Researcher: The target is ubiquitin-like-conjugating enzyme ATG10 from Toxocara canis: MSGGVISEEEFERNIVELAQRSENCAEYRWSIAKYENGTLCKSSSMLEYKNEIVVRHFHITYSRSYGVPVLWFNFYTREGNALHLEDITEILRAEHNEAVEFEALKSISQGEHPVLGIMFYHIHPCKTHLVMRHVRYDNYVLSWLSIFGSALHLSLPGEMFVERDK

The starting minibinder is: MSEEEKIENKIVALLQVVEGSKGVGSYAKLMILKSAKKQLKEMAEIAKDNPKAKKIYDKNVEQLKEQLEEQ

In silico complex, binder last:
């Protein structure tokens, strides 16, 4: 085990595999977008909350400082207006149907997206290695997403947990 | 891939993740166990309308539930 971190090269291999495993999923398909200043892995989904459509965008980037992936997100109305954090957390609490909130939600902050340069929310990566050093995985990013994505009500269909034939 | 195979694969993956929660600090333990409980509920919902998937779910889920209750 690598102390709960991965190299940038391993991250890049992991997101290619993530995209491949998700290509036939009805929801939560992951794709890779390459820009001049970096690569991101992205997905989107829709959910209904109080009779309104909420469009959710999820991006995965690599943090060289922390040696781990970072989960970036924004939620939007159908008209394209970005939701504020309090609205996002209200939606997430309703979806969890539990009194105990995910600890990761306390680490959400707004920052400049490292690839897109616009404001996105993210789960701060500083504690990620504390979790991941205890996790056995064949794909670090997949396992990390299954844990941290759950805090954002991000589901991973079962076909993503099957190693592809050689 | 069949729905029952998808559920079995996900349960196996969750067992590996939950195994790592034993004896760890509260942040890591809470993140691992809460995510596993949420995924378990999602799998139960998928399985309820598929008898083959439900059989696989019921066969394999007791170990995971026991570990979640122990934490």

Modeller: All structures and binding effects discussed here are computed predictions, and none has been measured.

Researcher: What's the predicted effect on binding of the binder substitutions K10F and Q39I?

Modeller: Strongly negative. K10, in helix 1, hydrogen-bonds to the target's L156 backbone and rests on its F161, while Q39, in helix 2, bonds to the target's S146 backbone. Neither new side chain can form hydrogen bonds, which may explain the loss, but the variant cannot be placed reliably on the target.

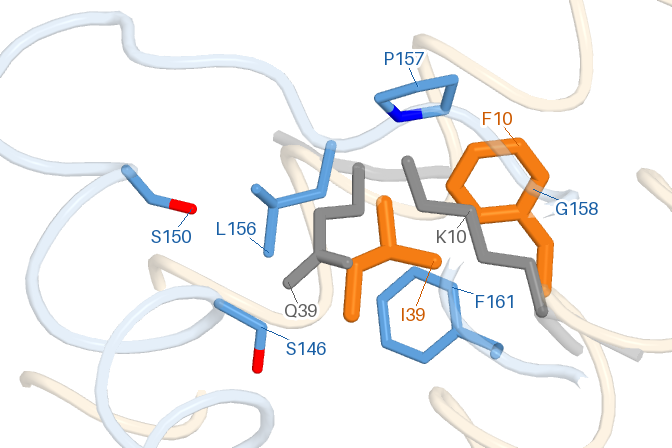
K10F and Q39I overlaid on the earlier pose near target S146, L156 and F161, with old side chains gray, new ones orange and target residues blue. The close-ups each come from a single predicted structure, whose polar contacts are dashed; a bond that most other predictions lack is treated as absent in the text.

Researcher: Sort Q16K with K38V into a predicted bin: stronger binder, weaker binder or no change.

Modeller: Stronger binder, and the new running best. Q16 has no lasting contact, whereas K16 lies against the target's R136 and forms a salt bridge with its E163. V38 gives up lysine's hydrogen bonds to target H96 and H153 but still touches F102 and S150. The new charge pair may help, though neither substitution is isolated.

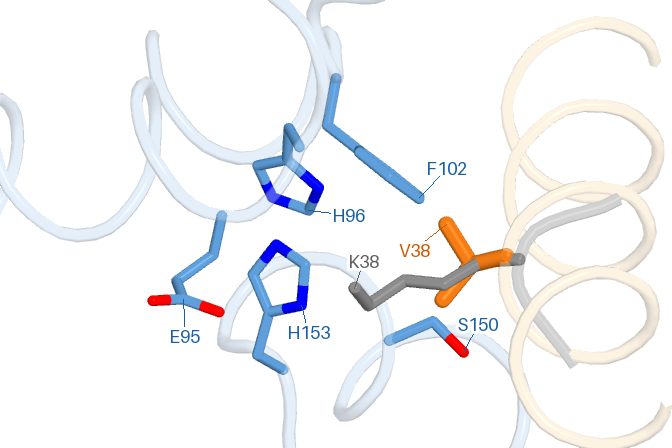
K38V beside target H96, F102, S150 and H153.

Researcher: After N9I and K34F, is the binder expected to attach better?

Modeller: No, about as before, so neither is kept. I9 adds the target's V162 to its contact with F161. F34 moves to target H96, giving up lysine's contact with F102 and hydrogen bond to the E101 backbone. Gains and losses may cancel.

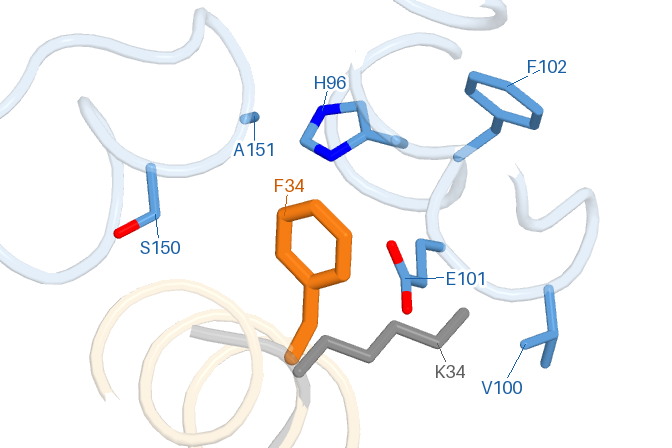
K34F among target H96, E101 and F102.

Researcher: What's the predicted effect of G20A with G23L?

Modeller: Strongly negative. Near the end of helix 1, A20 settles against the target's H134, which glycine only grazes, and L23 brushes it too. Binder M31 shifts from target F102 to E103, but these small changes don't explain so large a drop.

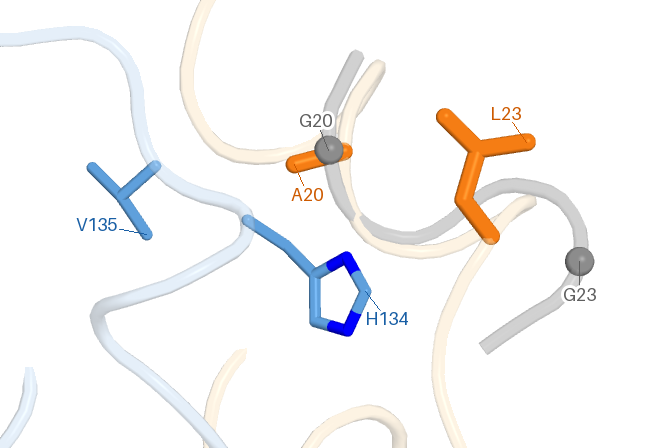
G20A and G23L near target H134 and V135.

Researcher: For K16I with Y27W, is the prediction stronger, weaker or unchanged binding?

Modeller: Much weaker, with no dependable placement on the target. Isoleucine cannot keep K16's salt bridge to target E163. Tryptophan may also be too bulky where Y27, early in helix 2, fits against the target's E103, K127 and V131.

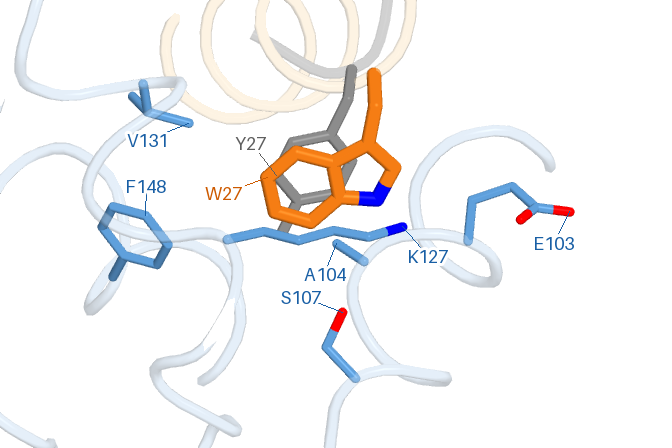
Y27W near target E103, K127 and V131.

Researcher: Do V12H and M31Y make the modelled binder attach better?

Modeller: No, less well. Position 12 only skims the target's E163 either way. M31 sits in a greasy patch formed by target F102, A104, V131, I147 and F148, and tyrosine loses F102 and I147 while picking up E103. A flexible methionine probably fits there better than a rigid ring with a polar tip.

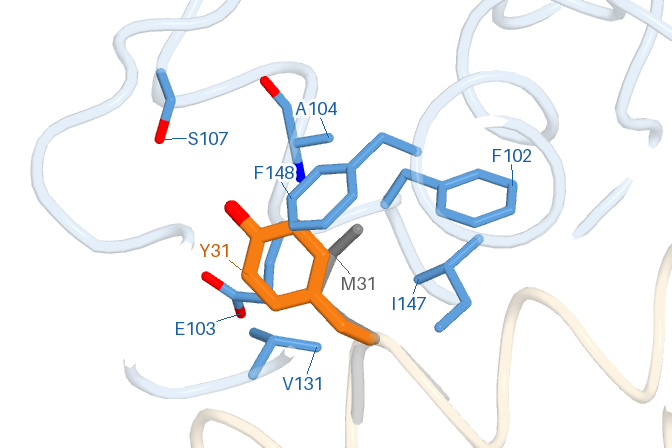
M31Y among target F102, A104, V131, I147 and F148.

Researcher: What's the predicted effect of Y27F with K34F?

Modeller: Neutral, so the running best stands. F27 keeps tyrosine's three target partners, suggesting that the ring matters more than the hydroxyl. F34 touches the target's H96 and F102 but loses the hydrogen bond to its E101 backbone.

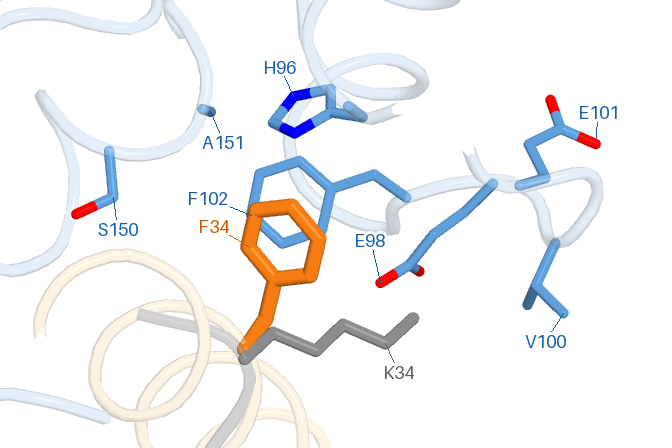
K34F beside target H96, E101 and F102.

Researcher: Which predicted bin takes A13H with G20A?

Modeller: Stronger binder, and both carry forward. H13 retains alanine's contact with the target's F161, reaches S143 and S146, and hydrogen-bonds to S146. Histidine plausibly suits this spot by offering both a ring and polar atoms. A20 nestles against target H134 and V135, and binder S35 and Q39 gain hydrogen bonds too, so the credit can't be divided.

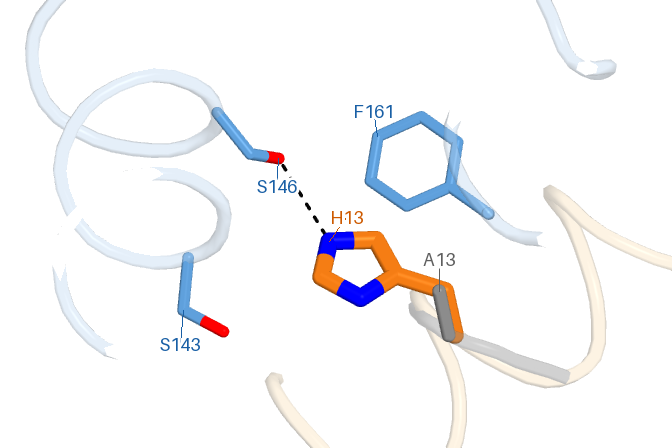
A13H with target S143, S146 and F161.

Researcher: With K16E and V17E, is attachment expected to improve?

Modeller: No, it is far poorer. K16 only just reaches the target's E163 in this running best, and E16 has no stable partner. E17 trades valine's hydrophobic contact with target I147 for a hydrogen bond to S146. Putting one acid near E163 and another beside a greasy surface probably costs more than that bond returns.

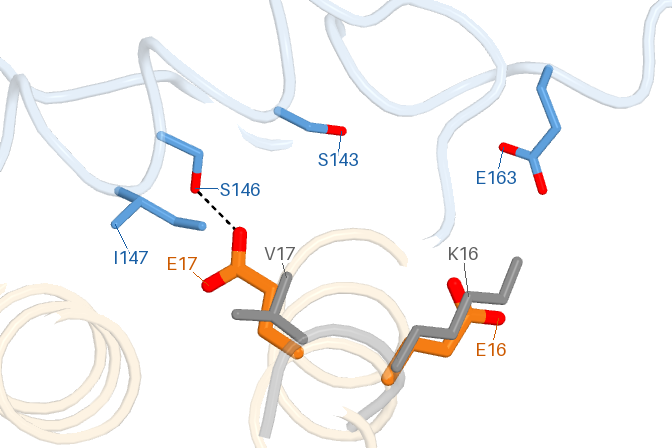
K16E and V17E near target S146, I147 and E163.

Researcher: What's the computed effect of K34F with M43V?

Modeller: Negative. F34 exchanges the target's V100, F102 and E101 backbone for H96 and A151. Position 43 stays out of the interface, but binder V17 and M31 both lose target I147. That loosening of the hydrophobic centre may be the cost, whichever substitution causes it.

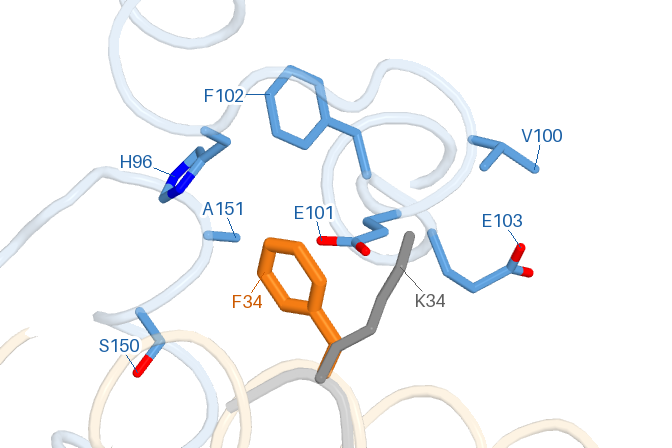
K34F among target H96, V100, E101, F102 and A151.

Researcher: How do the predictions sort A28P with L30A?

Modeller: As a stronger binder, which becomes the running best. A28 touches only the target's V131, while P28 adds L130 and H134. Proline is often tolerated near the start of a helix, and here its ring seems to fill space. Position 30 remains marginal to the interface, though its smaller side chain may help binder K34 form a new salt bridge with target E103.

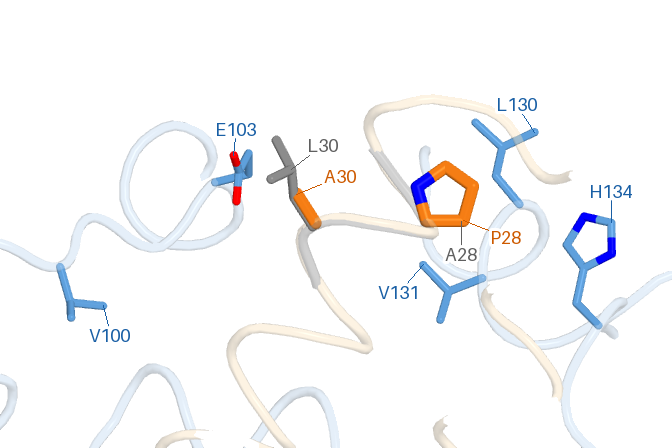
A28P and L30A near target E103, L130, V131 and H134.

Researcher: Is the binder predicted to attach better after I32A and Q39R?

Modeller: No, about as before, and neither is kept. R39 retains the hydrogen bonds to the target's S146, adds one to the L154 backbone and lies along S150 and L156. However, A32 no longer reaches target V131, and binder S35 loses its hydrogen bonds, which may offset arginine's reach.

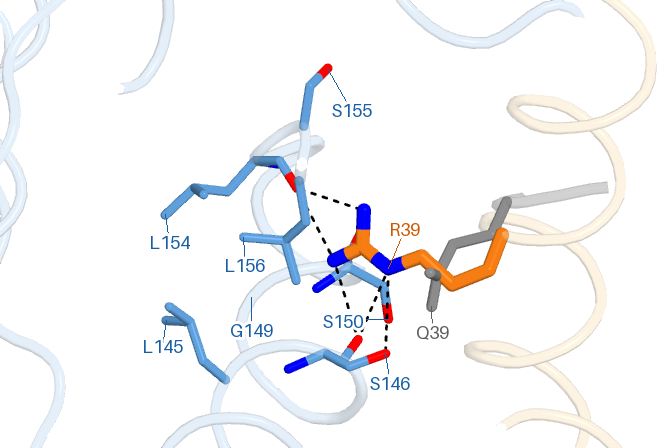
Q39R beside target S146, S150, L154 and L156.

Researcher: What effect is predicted for A20Y with V24F?

Modeller: A strongly negative one. Y20 leaves alanine's place against the target's H134 and V135 and hydrogen-bonds to R136 instead. F24, in the loop between the first two helices, touches H134 as valine does. Two large rings may be too much for this corner, and binder K34 also loses its salt bridge.

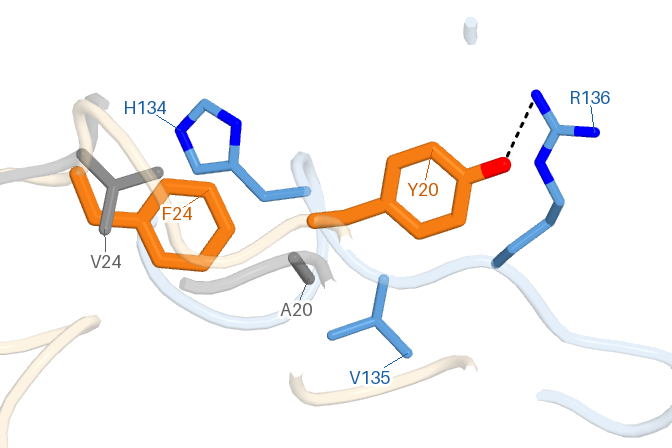
A20Y and V24F near target H134, V135 and R136.

Researcher: On the current running best, is Y27F with K34F modelled as stronger, weaker or unchanged?

Modeller: Weaker, although the same pair was neutral earlier. F27 again keeps its partners. F34 touches the target's H96, F102 and A151, but replacing lysine now removes a salt bridge to E103 as well as the E101 backbone bond. Binder M31 and V38 also lose target F102. The lysine may simply have more to lose in this setting.

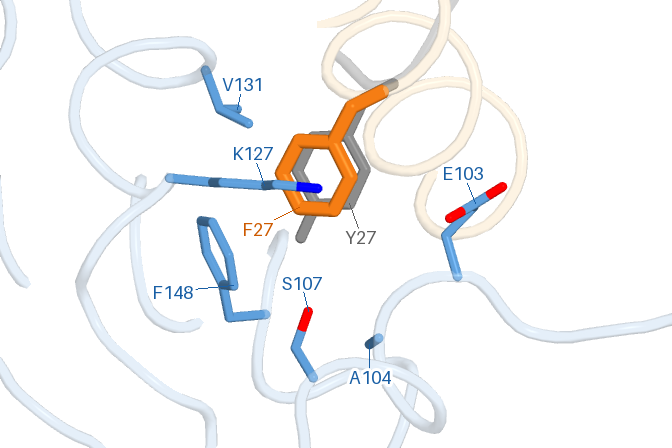
Y27F beside target E103, K127 and V131.

Researcher: Do the predictions have Y27I with E42Q attaching better?

Modeller: No, much less well. I27 keeps only the target's E103, losing K127 and V131, and Q42 lacks glutamate's hydrogen bond to target S155. Binder M31 also slips off target F102 and I147. A branched side chain seems a poor stand-in for the flat ring, though either substitution could be responsible.

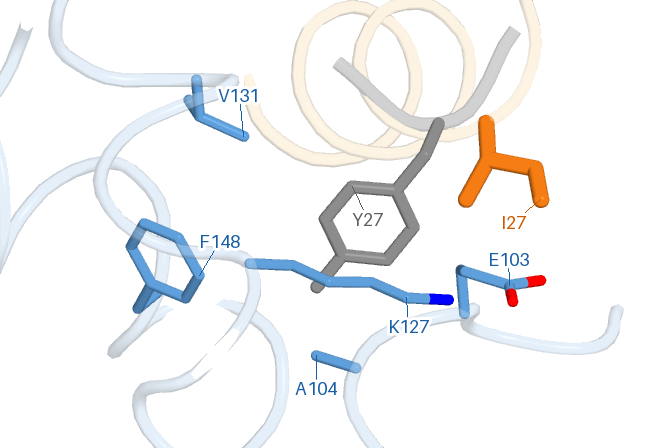
Y27I near target E103, K127 and V131.

Researcher: What's the expected effect of P28K with M31R?

Modeller: Strongly negative, and the variant has no reliable bound arrangement. P28 normally rests on the target's L130, V131 and H134, and M31 fills the neighbouring hydrophobic patch. Burying two positive charges on this largely greasy surface is probably costly.

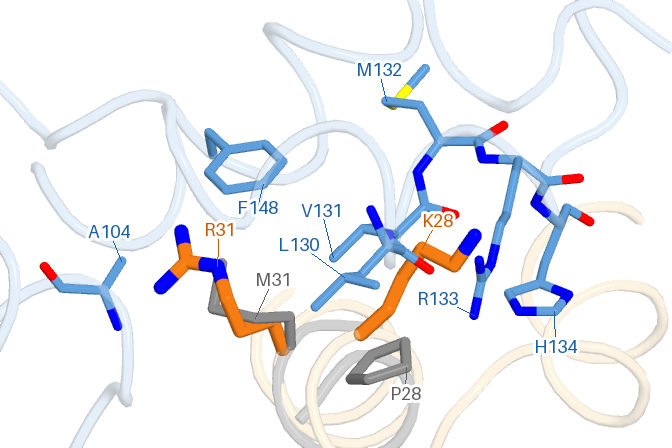
P28K and M31R overlaid on the earlier pose near target L130, V131, H134 and F148.

Researcher: Where do the predictions put K16D with V24M?

Modeller: Among the much weaker binders. D16 loses the salt bridge to the target's E163 and may be repelled by it. M24 still touches target H134, but binder A20 loses V135. Every variant that replaces K16 fares badly, though each carries a second substitution.

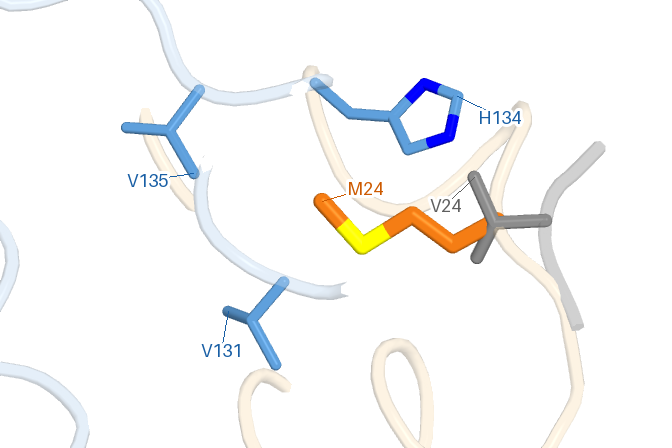
V24M near target V131, H134 and V135.

Researcher: After G23L and L64I, is the binder expected to attach better?

Modeller: Yes, and both are kept. L23 lies against the target's H134, where glycine makes no steady contact, while position 64, in helix 3, stays clear of the target. Binder N9 and H13 switch their hydrogen bonds to the target's F161 backbone and S143. G23L fared very badly alongside G20A earlier, so its value appears to depend on the surrounding residues.

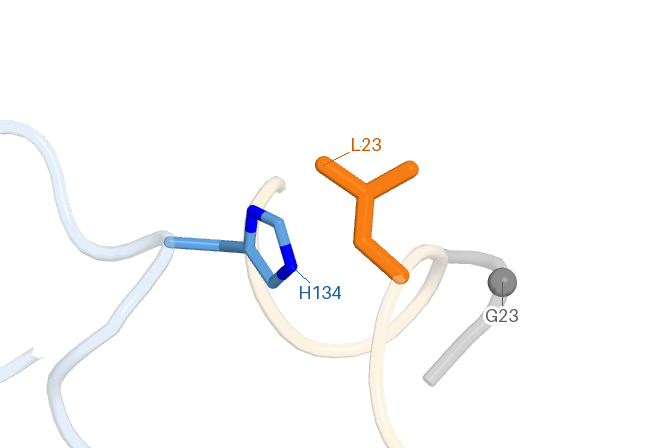
G23L beside target H134.

Researcher: Which design is best overall?

Modeller: This last one, predicted to bind far better than the start, with a confidently modelled interface. It carries A13H, Q16K, G20A, G23L, A28P, L30A, K38V and L64I.

Its sequence is: MSEEEKIENKIVHLLKVVEASKLVGSYPKAMILKSAKVQLKEMAEIAKDNPKAKKIYDKNVEQIKEQLEEQ

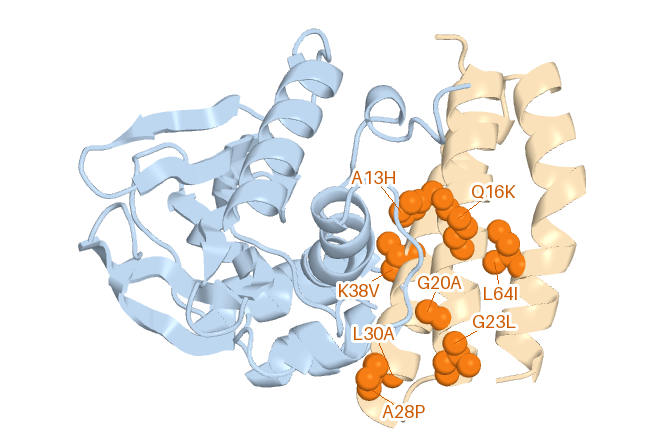
The final complex, with the target pale blue, the binder pale orange and side chains that differ from the start as orange spheres.

Researcher: What does this target want from a binder?

Modeller: The predictions favor a hydrophobic centre. Binder M31 supplies a flexible nonpolar chain for the patch around target F102, V131, I147 and F148, flanked by valines at 17 and 38 and a tyrosine or phenylalanine ring at 27. Around target L130, V131 and H134, they favor compact residues at 20, 24 and 28, with leucine at 23 in the final setting.

At the edges, they favor polar side chains with partners: binder K6 for target E159, K16 for D138 and E163, and H13 for S143 or S146. Binder K10, K34 and Q39 hydrogen-bond to the target's backbone, and E42 to its S155.

The predictions argue against charges at binder positions 17, 28 and 31, tyrosine at 31, acids at 16, large rings at 20 and 24, isoleucine or tryptophan at 27, and swapping the backbone-bonding residues for greasy ones. Because every variant pairs two substitutions, these preferences are inferences, and they can shift with the rest of the binder.